The target was the glycerol uptake operon antiterminator regulatory protein from Staphylococcaceae. Its site was a patch of largely hydrophobic loops bordered by helices and acidic side chains, and the binder was a nanobody. All structures and binding effects described here were model predictions, and experiments might show something different.

Target sequence: MKADKKLIAAVLNFKQLEKAIKFKENLKCVFVLFGNISNLEHIVKQLNDEDIPCYIHLEYIDGLKVDDYAFKYLKNNVKAKGIITTRSGHIKRAHKEKLEVVQRSFIVDTRMLNLTLAGLEKNQPDYLEIMPALVSDLIPEIKKHTDIPIITGGLVNYDYVFERALEHGAEAVSTSNINMWKYISNNY

Starting nanobody: QVQLVESGGGLVQPGGSLRLSCAASGFTISTAAMGWYRQAPGKQRELVARFISGGITSYADSVKGRFTISGDNAKNTVYLQMNSLKPEDTAVYYCNALRLSEKHPDRIDAYWGQGTQVTVSS

Numbering ran sequentially along each chain, with no antibody scheme. In the starting design, which served as the first lead, CDR3 laid Leu98, Leu100 and Ile108 across a surface that included target Phe106, Pro132 and Leu134. In CDR1, Ala33 made a backbone hydrogen bond with target Val108. In CDR2, Arg50 formed a salt bridge with target Asp137, while framework Gln44 and Arg45 rested against target Tyr160.

The first variant, p.Asp106Tyr in CDR3, left predicted affinity about the same. The aspartate had only grazed target Tyr60 and Phe106, whereas the larger ring lay against both and reached Glu59 and Thr86. The extra contact brought no clear benefit, and the change was not kept.

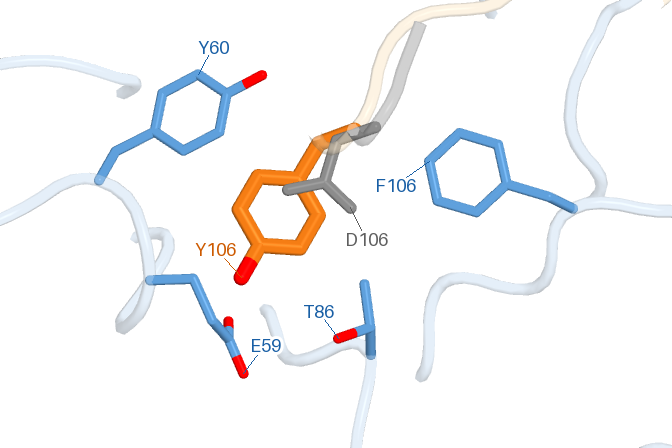
Binder p.Asp106Tyr is shown with the old side chain gray, the new one orange, and target Glu59, Tyr60, Thr86 and Phe106 blue. Here and below, any dashes link polar atoms that lie close in one sampled model; only those that persist from model to model count as bonds in the text.

The calculation was also indifferent to p.Asp109Asn in CDR3. The aspartate had no consistent partner, and the amide just brushed target Leu155, while binder Ile56 settled against target Thr110. The charge seemed to matter little, and the current lead stood.

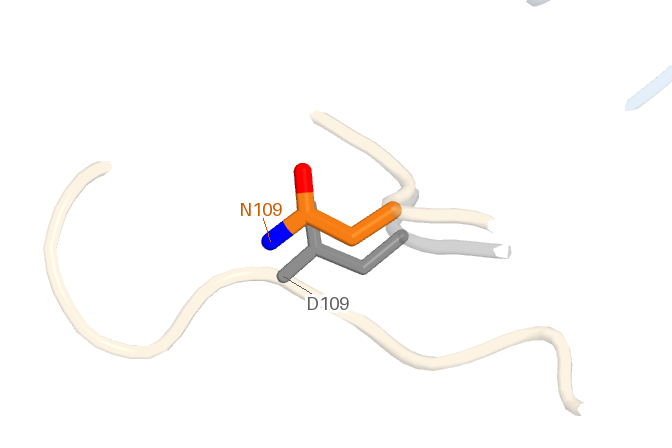
Binder p.Asp109Asn is shown, with no target residue near enough to draw.

Combining p.Arg50Ser in CDR2 with p.Leu100Ile in CDR3 came out far behind in the prediction. Serine lost the salt bridge to target Asp137 and the hydrogen bond to the Leu134 backbone. Isoleucine kept target Phe106 but exchanged Met112 for Val108. The nanobody shifted, and its Ala33 lost the backbone pairing. Removing the arginine was a plausible cause, although this discarded pair could not separate the two changes.

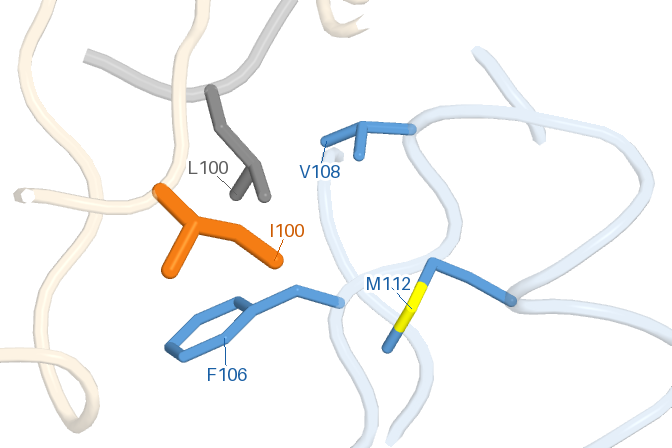
Binder p.Leu100Ile is shown with target Phe106, Val108 and Met112.

The CDR3 pair p.Leu98Gln and p.Asp106Ser finished level with the current lead and was dropped. Glutamine retained the leucine's contacts with target Pro132 and Leu134 and added Leu155, while serine hydrogen-bonded to target His57 and, through its backbone, Arg104. Binder Ala33 and Tyr37 lost their hold on target Val108 and Leu134, respectively, so gains and losses may have cancelled.

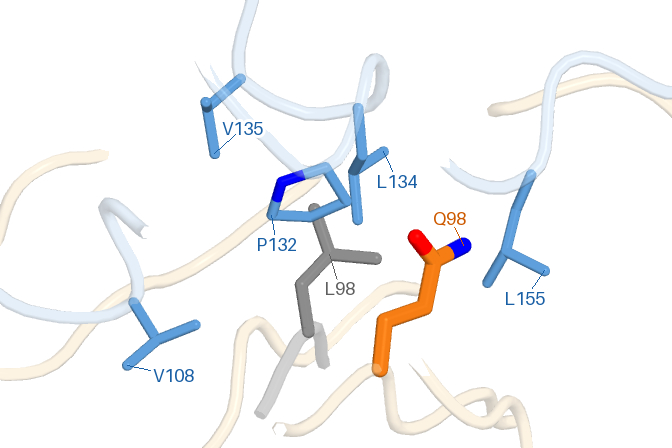
Binder p.Leu98Gln is shown with target Val108, Pro132, Leu134, Val135 and Leu155.

Pairing p.Ile56Thr in CDR2 with p.Asp106Ser was predicted to be harmless, with no gain to carry forward. The isoleucine had skimmed target Thr110, Leu113 and Leu138. Threonine hydrogen-bonded to target Thr110, and the serine sat against target Tyr60. A hydrogen bond often earns little when it replaces one to water, which may have applied here.

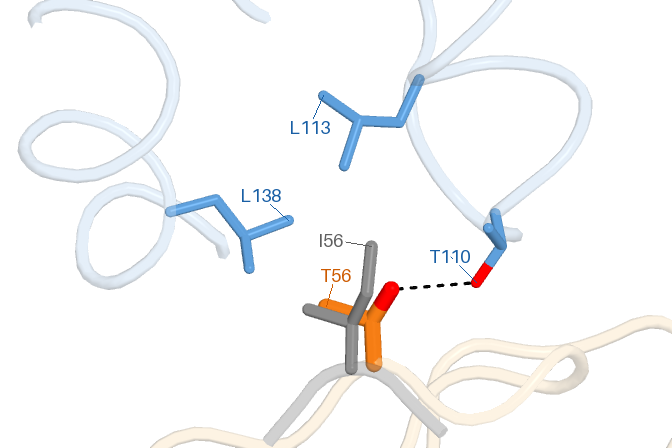
Binder p.Ile56Thr is shown with target Thr110, Leu113 and Leu138.

With p.Ala32Trp in CDR1, predicted affinity decreased sharply, and the change was rejected. Both side chains made only glancing contact with target Val108, but binder Leu100 now lost target Met112. The bulky indole may have disturbed the neighbouring loops without finding any useful surface of its own.

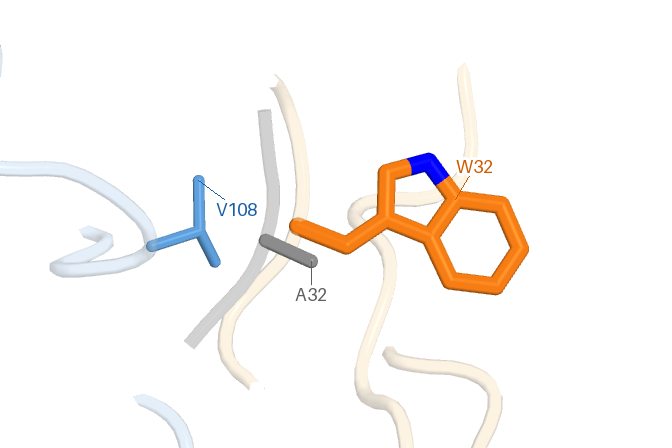
Binder p.Ala32Trp is shown with target Val108.

The variant carrying p.Asp106Tyr and p.Ile108Val, both in CDR3, came out ahead in the prediction and became the current lead. Tyrosine again covered target Glu59, Tyr60, Thr86 and Phe106. The shorter valine kept target Phe106 and Pro132 but traded Leu155 for the target's own Val108, which binder Leu100 also reached. Because the tyrosine alone had been neutral, the valine appeared to make the difference, by itself or together with the ring. Losing one carbon may have let the loop seat more snugly.

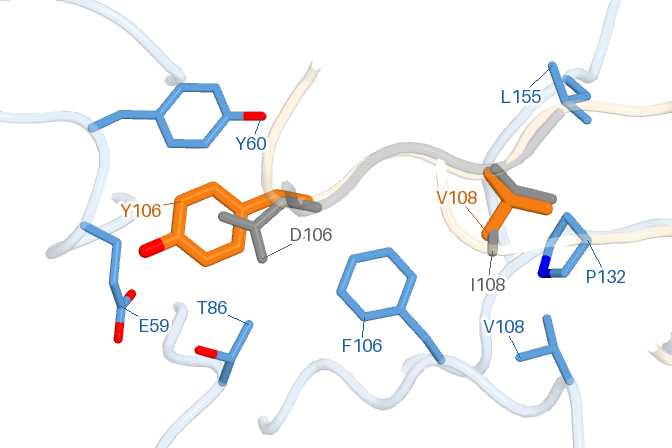
Binder p.Ile108Val and p.Asp106Tyr are shown with target Glu59, Tyr60, Thr86, Phe106, Val108, Pro132 and Leu155.

On that background, p.Thr31Ser in CDR1 made no appreciable difference to the prediction and was left out. Threonine had lightly touched target Val108 and Asp109, and serine brushed only the former, suggesting that the methyl group did little.

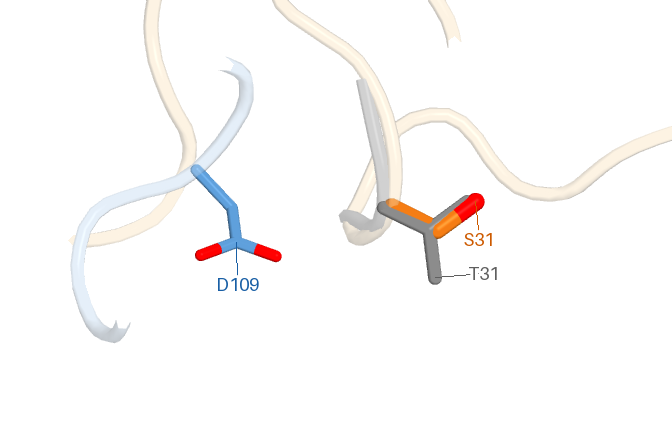
Binder p.Thr31Ser is shown with target Asp109.

The CDR2 change p.Arg50His was strongly disfavored by the calculation, so arginine stayed. Histidine still lay against target Val135 and Asp137 and hydrogen-bonded to the latter, but the salt bridge and the bond to the target Leu134 backbone were gone. Histidine is shorter and mostly neutral, so this single change pointed to a need for arginine's reach and charge.

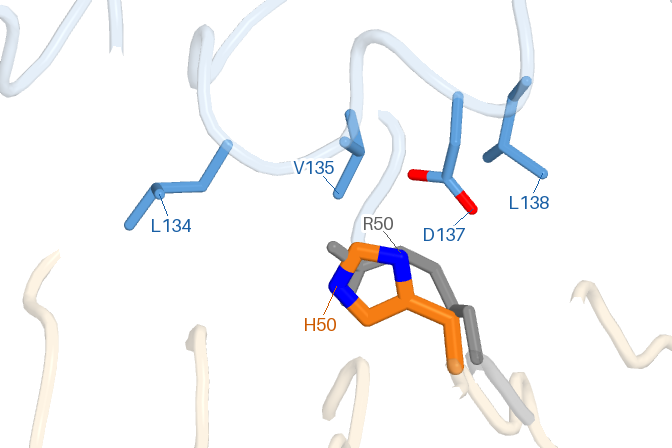
Binder p.Arg50His is shown with target Leu134, Val135, Asp137 and Leu138.

Nearby in CDR2, p.Ile52Leu increased predicted affinity and joined the current lead. Isoleucine had contacted target Asp109, Thr110 and Leu138, whereas leucine kept only Asp109 in this model. The contacts did not explain the gain, though moving the branch away from the backbone might have relieved crowding.

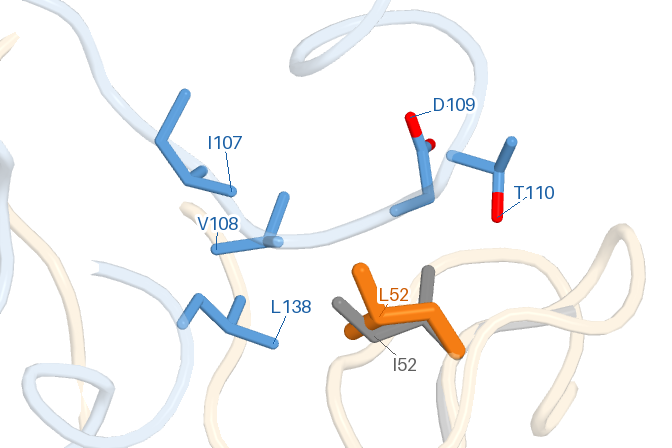
Binder p.Ile52Leu is shown with target Ile107, Val108, Asp109, Thr110 and Leu138.

When p.Thr31Ser recurred on this new background, predicted affinity again held steady. As before, the faint contact with target Asp109 disappeared and that with Val108 remained. The current lead kept its threonine.

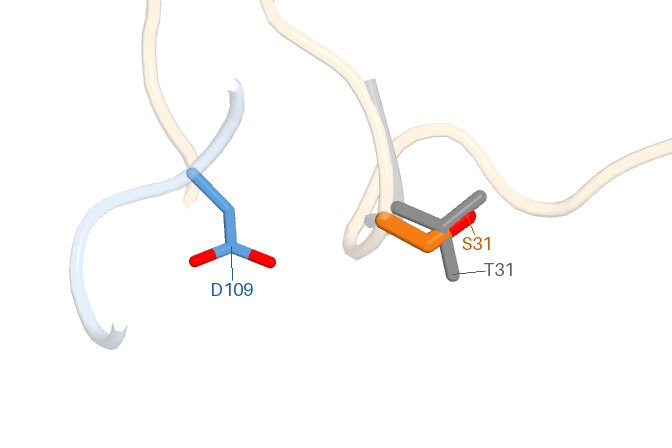
Binder p.Thr31Ser is shown beside target Asp109.

In CDR3, p.Ala110Asp was neither favored nor disfavored, and it was not adopted. Alanine had scarcely reached target Leu155, while aspartate pressed against it. A carboxylate is a poor partner for leucine, which may have offset the closer fit.

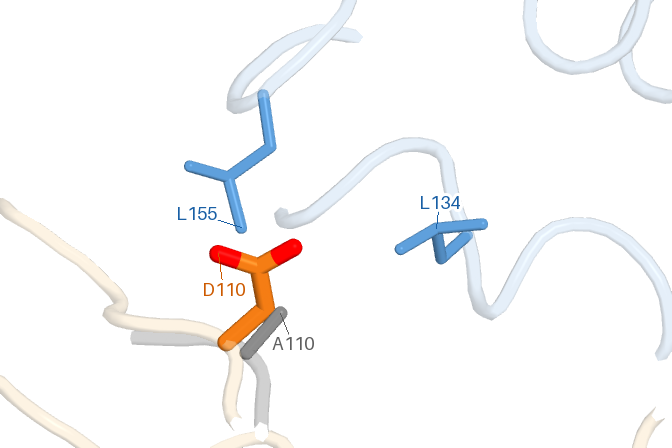
Binder p.Ala110Asp is shown with target Leu134 and Leu155.

The CDR2 change p.Ile56Pro was predicted to be helpful and entered the current lead. Isoleucine had by now been resting on target Thr110. Proline lay against target Leu113 instead, and the backbone of binder Gly55 gained a hydrogen bond to target Thr110. Proline restricts the backbone and may have held this turn in a suitable shape, which the earlier threonine would not have enforced.

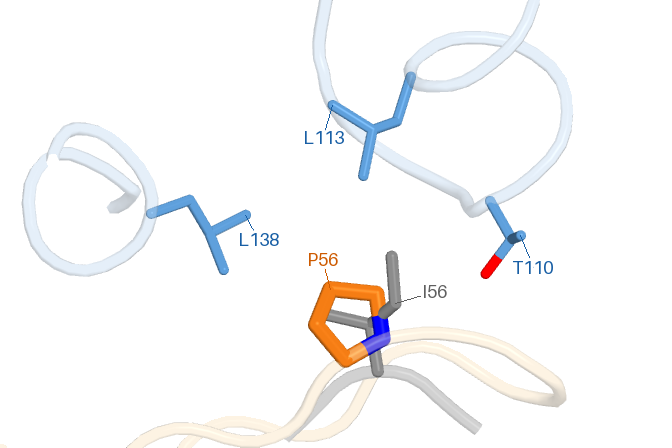
Binder p.Ile56Pro is shown with target Thr110, Leu113 and Leu138.

With p.Arg50Gly, the nanobody fell far behind in the prediction, and the variant was discarded. All the arginine's interactions with target Leu134, Val135 and Asp137 vanished. The binder docked differently, leaving glycine loosely near target Arg111 and Leu115. As the serine-containing variant had also moved, the arginine probably helped set the binding orientation.

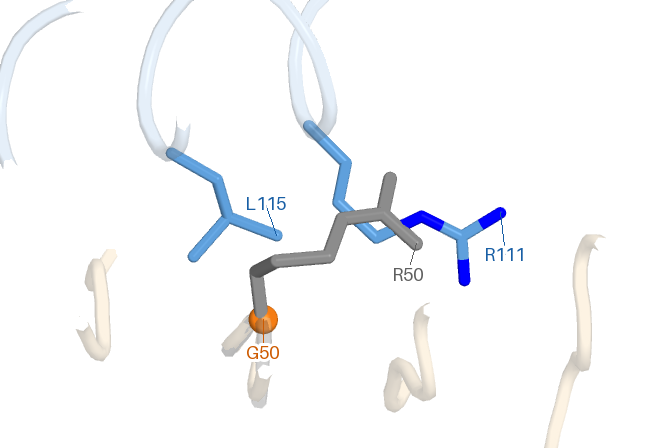
Binder p.Arg50Gly is shown with target Arg111 and Leu115, the old binder laid onto the new pose.

Back in CDR3, p.Tyr106Arg left the prediction essentially unchanged, and tyrosine was retained. Arginine kept the contacts with target Glu59 and Tyr60 but lost Thr86, and it formed no salt bridge with the glutamate. The position appeared to accept quite different side chains.

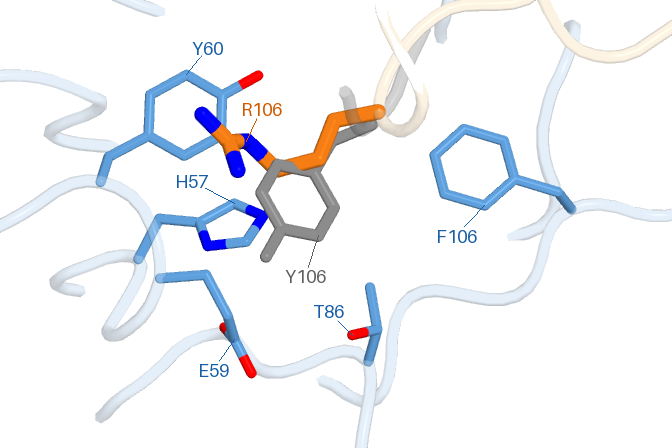
Binder p.Tyr106Arg is shown with target His57, Glu59, Tyr60, Thr86 and Phe106.

Together, p.Ala33Val in CDR1 and p.Leu98Ile in CDR3 were predicted to be very harmful and were not kept. Both positions preserved their partners, target Val108 for the first and target Pro132 and Leu134 for the second. Elsewhere, binder Leu100 lost target Met112, and binder Val108 swapped target Val108 for Leu155, reversing the exchange seen when that valine came in. The new beta-branched side chains may have displaced CDR3, but neither could be blamed individually.

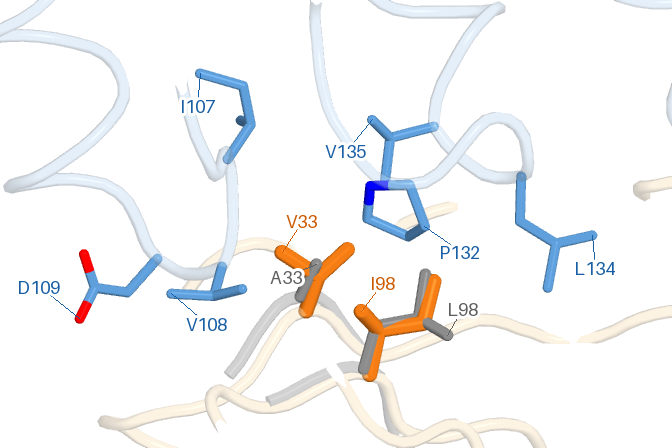
Binder p.Leu98Ile and p.Ala33Val are shown with target Ile107, Val108, Asp109, Pro132, Leu134 and Val135.

The best design overall carried p.Ile52Leu, p.Ile56Pro, p.Asp106Tyr and p.Ile108Val. It came out far ahead of the start in the prediction, with a confidently modelled interface.

Final nanobody: QVQLVESGGGLVQPGGSLRLSCAASGFTISTAAMGWYRQAPGKQRELVARFLSGGPTSYADSVKGRFTISGDNAKNTVYLQMNSLKPEDTAVYYCNALRLSEKHPYRVDAYWGQGTQVTVSS

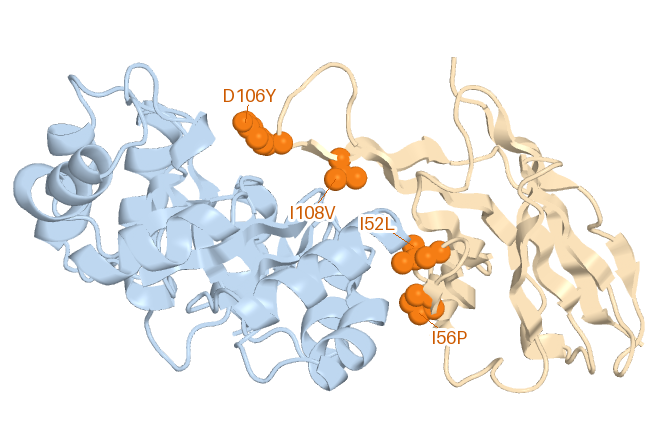
The final complex is shown with the target pale blue, the binder pale orange and the side chains that differ from the start as orange spheres.

Most clearly, the predictions favored a binder with arginine at position 50, bridging to target Asp137 and bonding to the Leu134 backbone. They also favored moderately sized aliphatic side chains in CDR3, with binder Leu98, Leu100 and Val108 covering target Phe106, Val108, Met112, Pro132 and Leu134. In CDR2 they preferred leucine at 52 and proline at 56, alongside backbone hydrogen bonds to target Thr110. Binder positions 31, 106, 109 and 110 tolerated what was tried, and added contact alone was no guarantee of a predicted gain. The things to avoid in the binder were a shorter, uncharged residue at 50, a bulky ring in place of Ala32, and the combination of beta-branched residues at 33 and 98.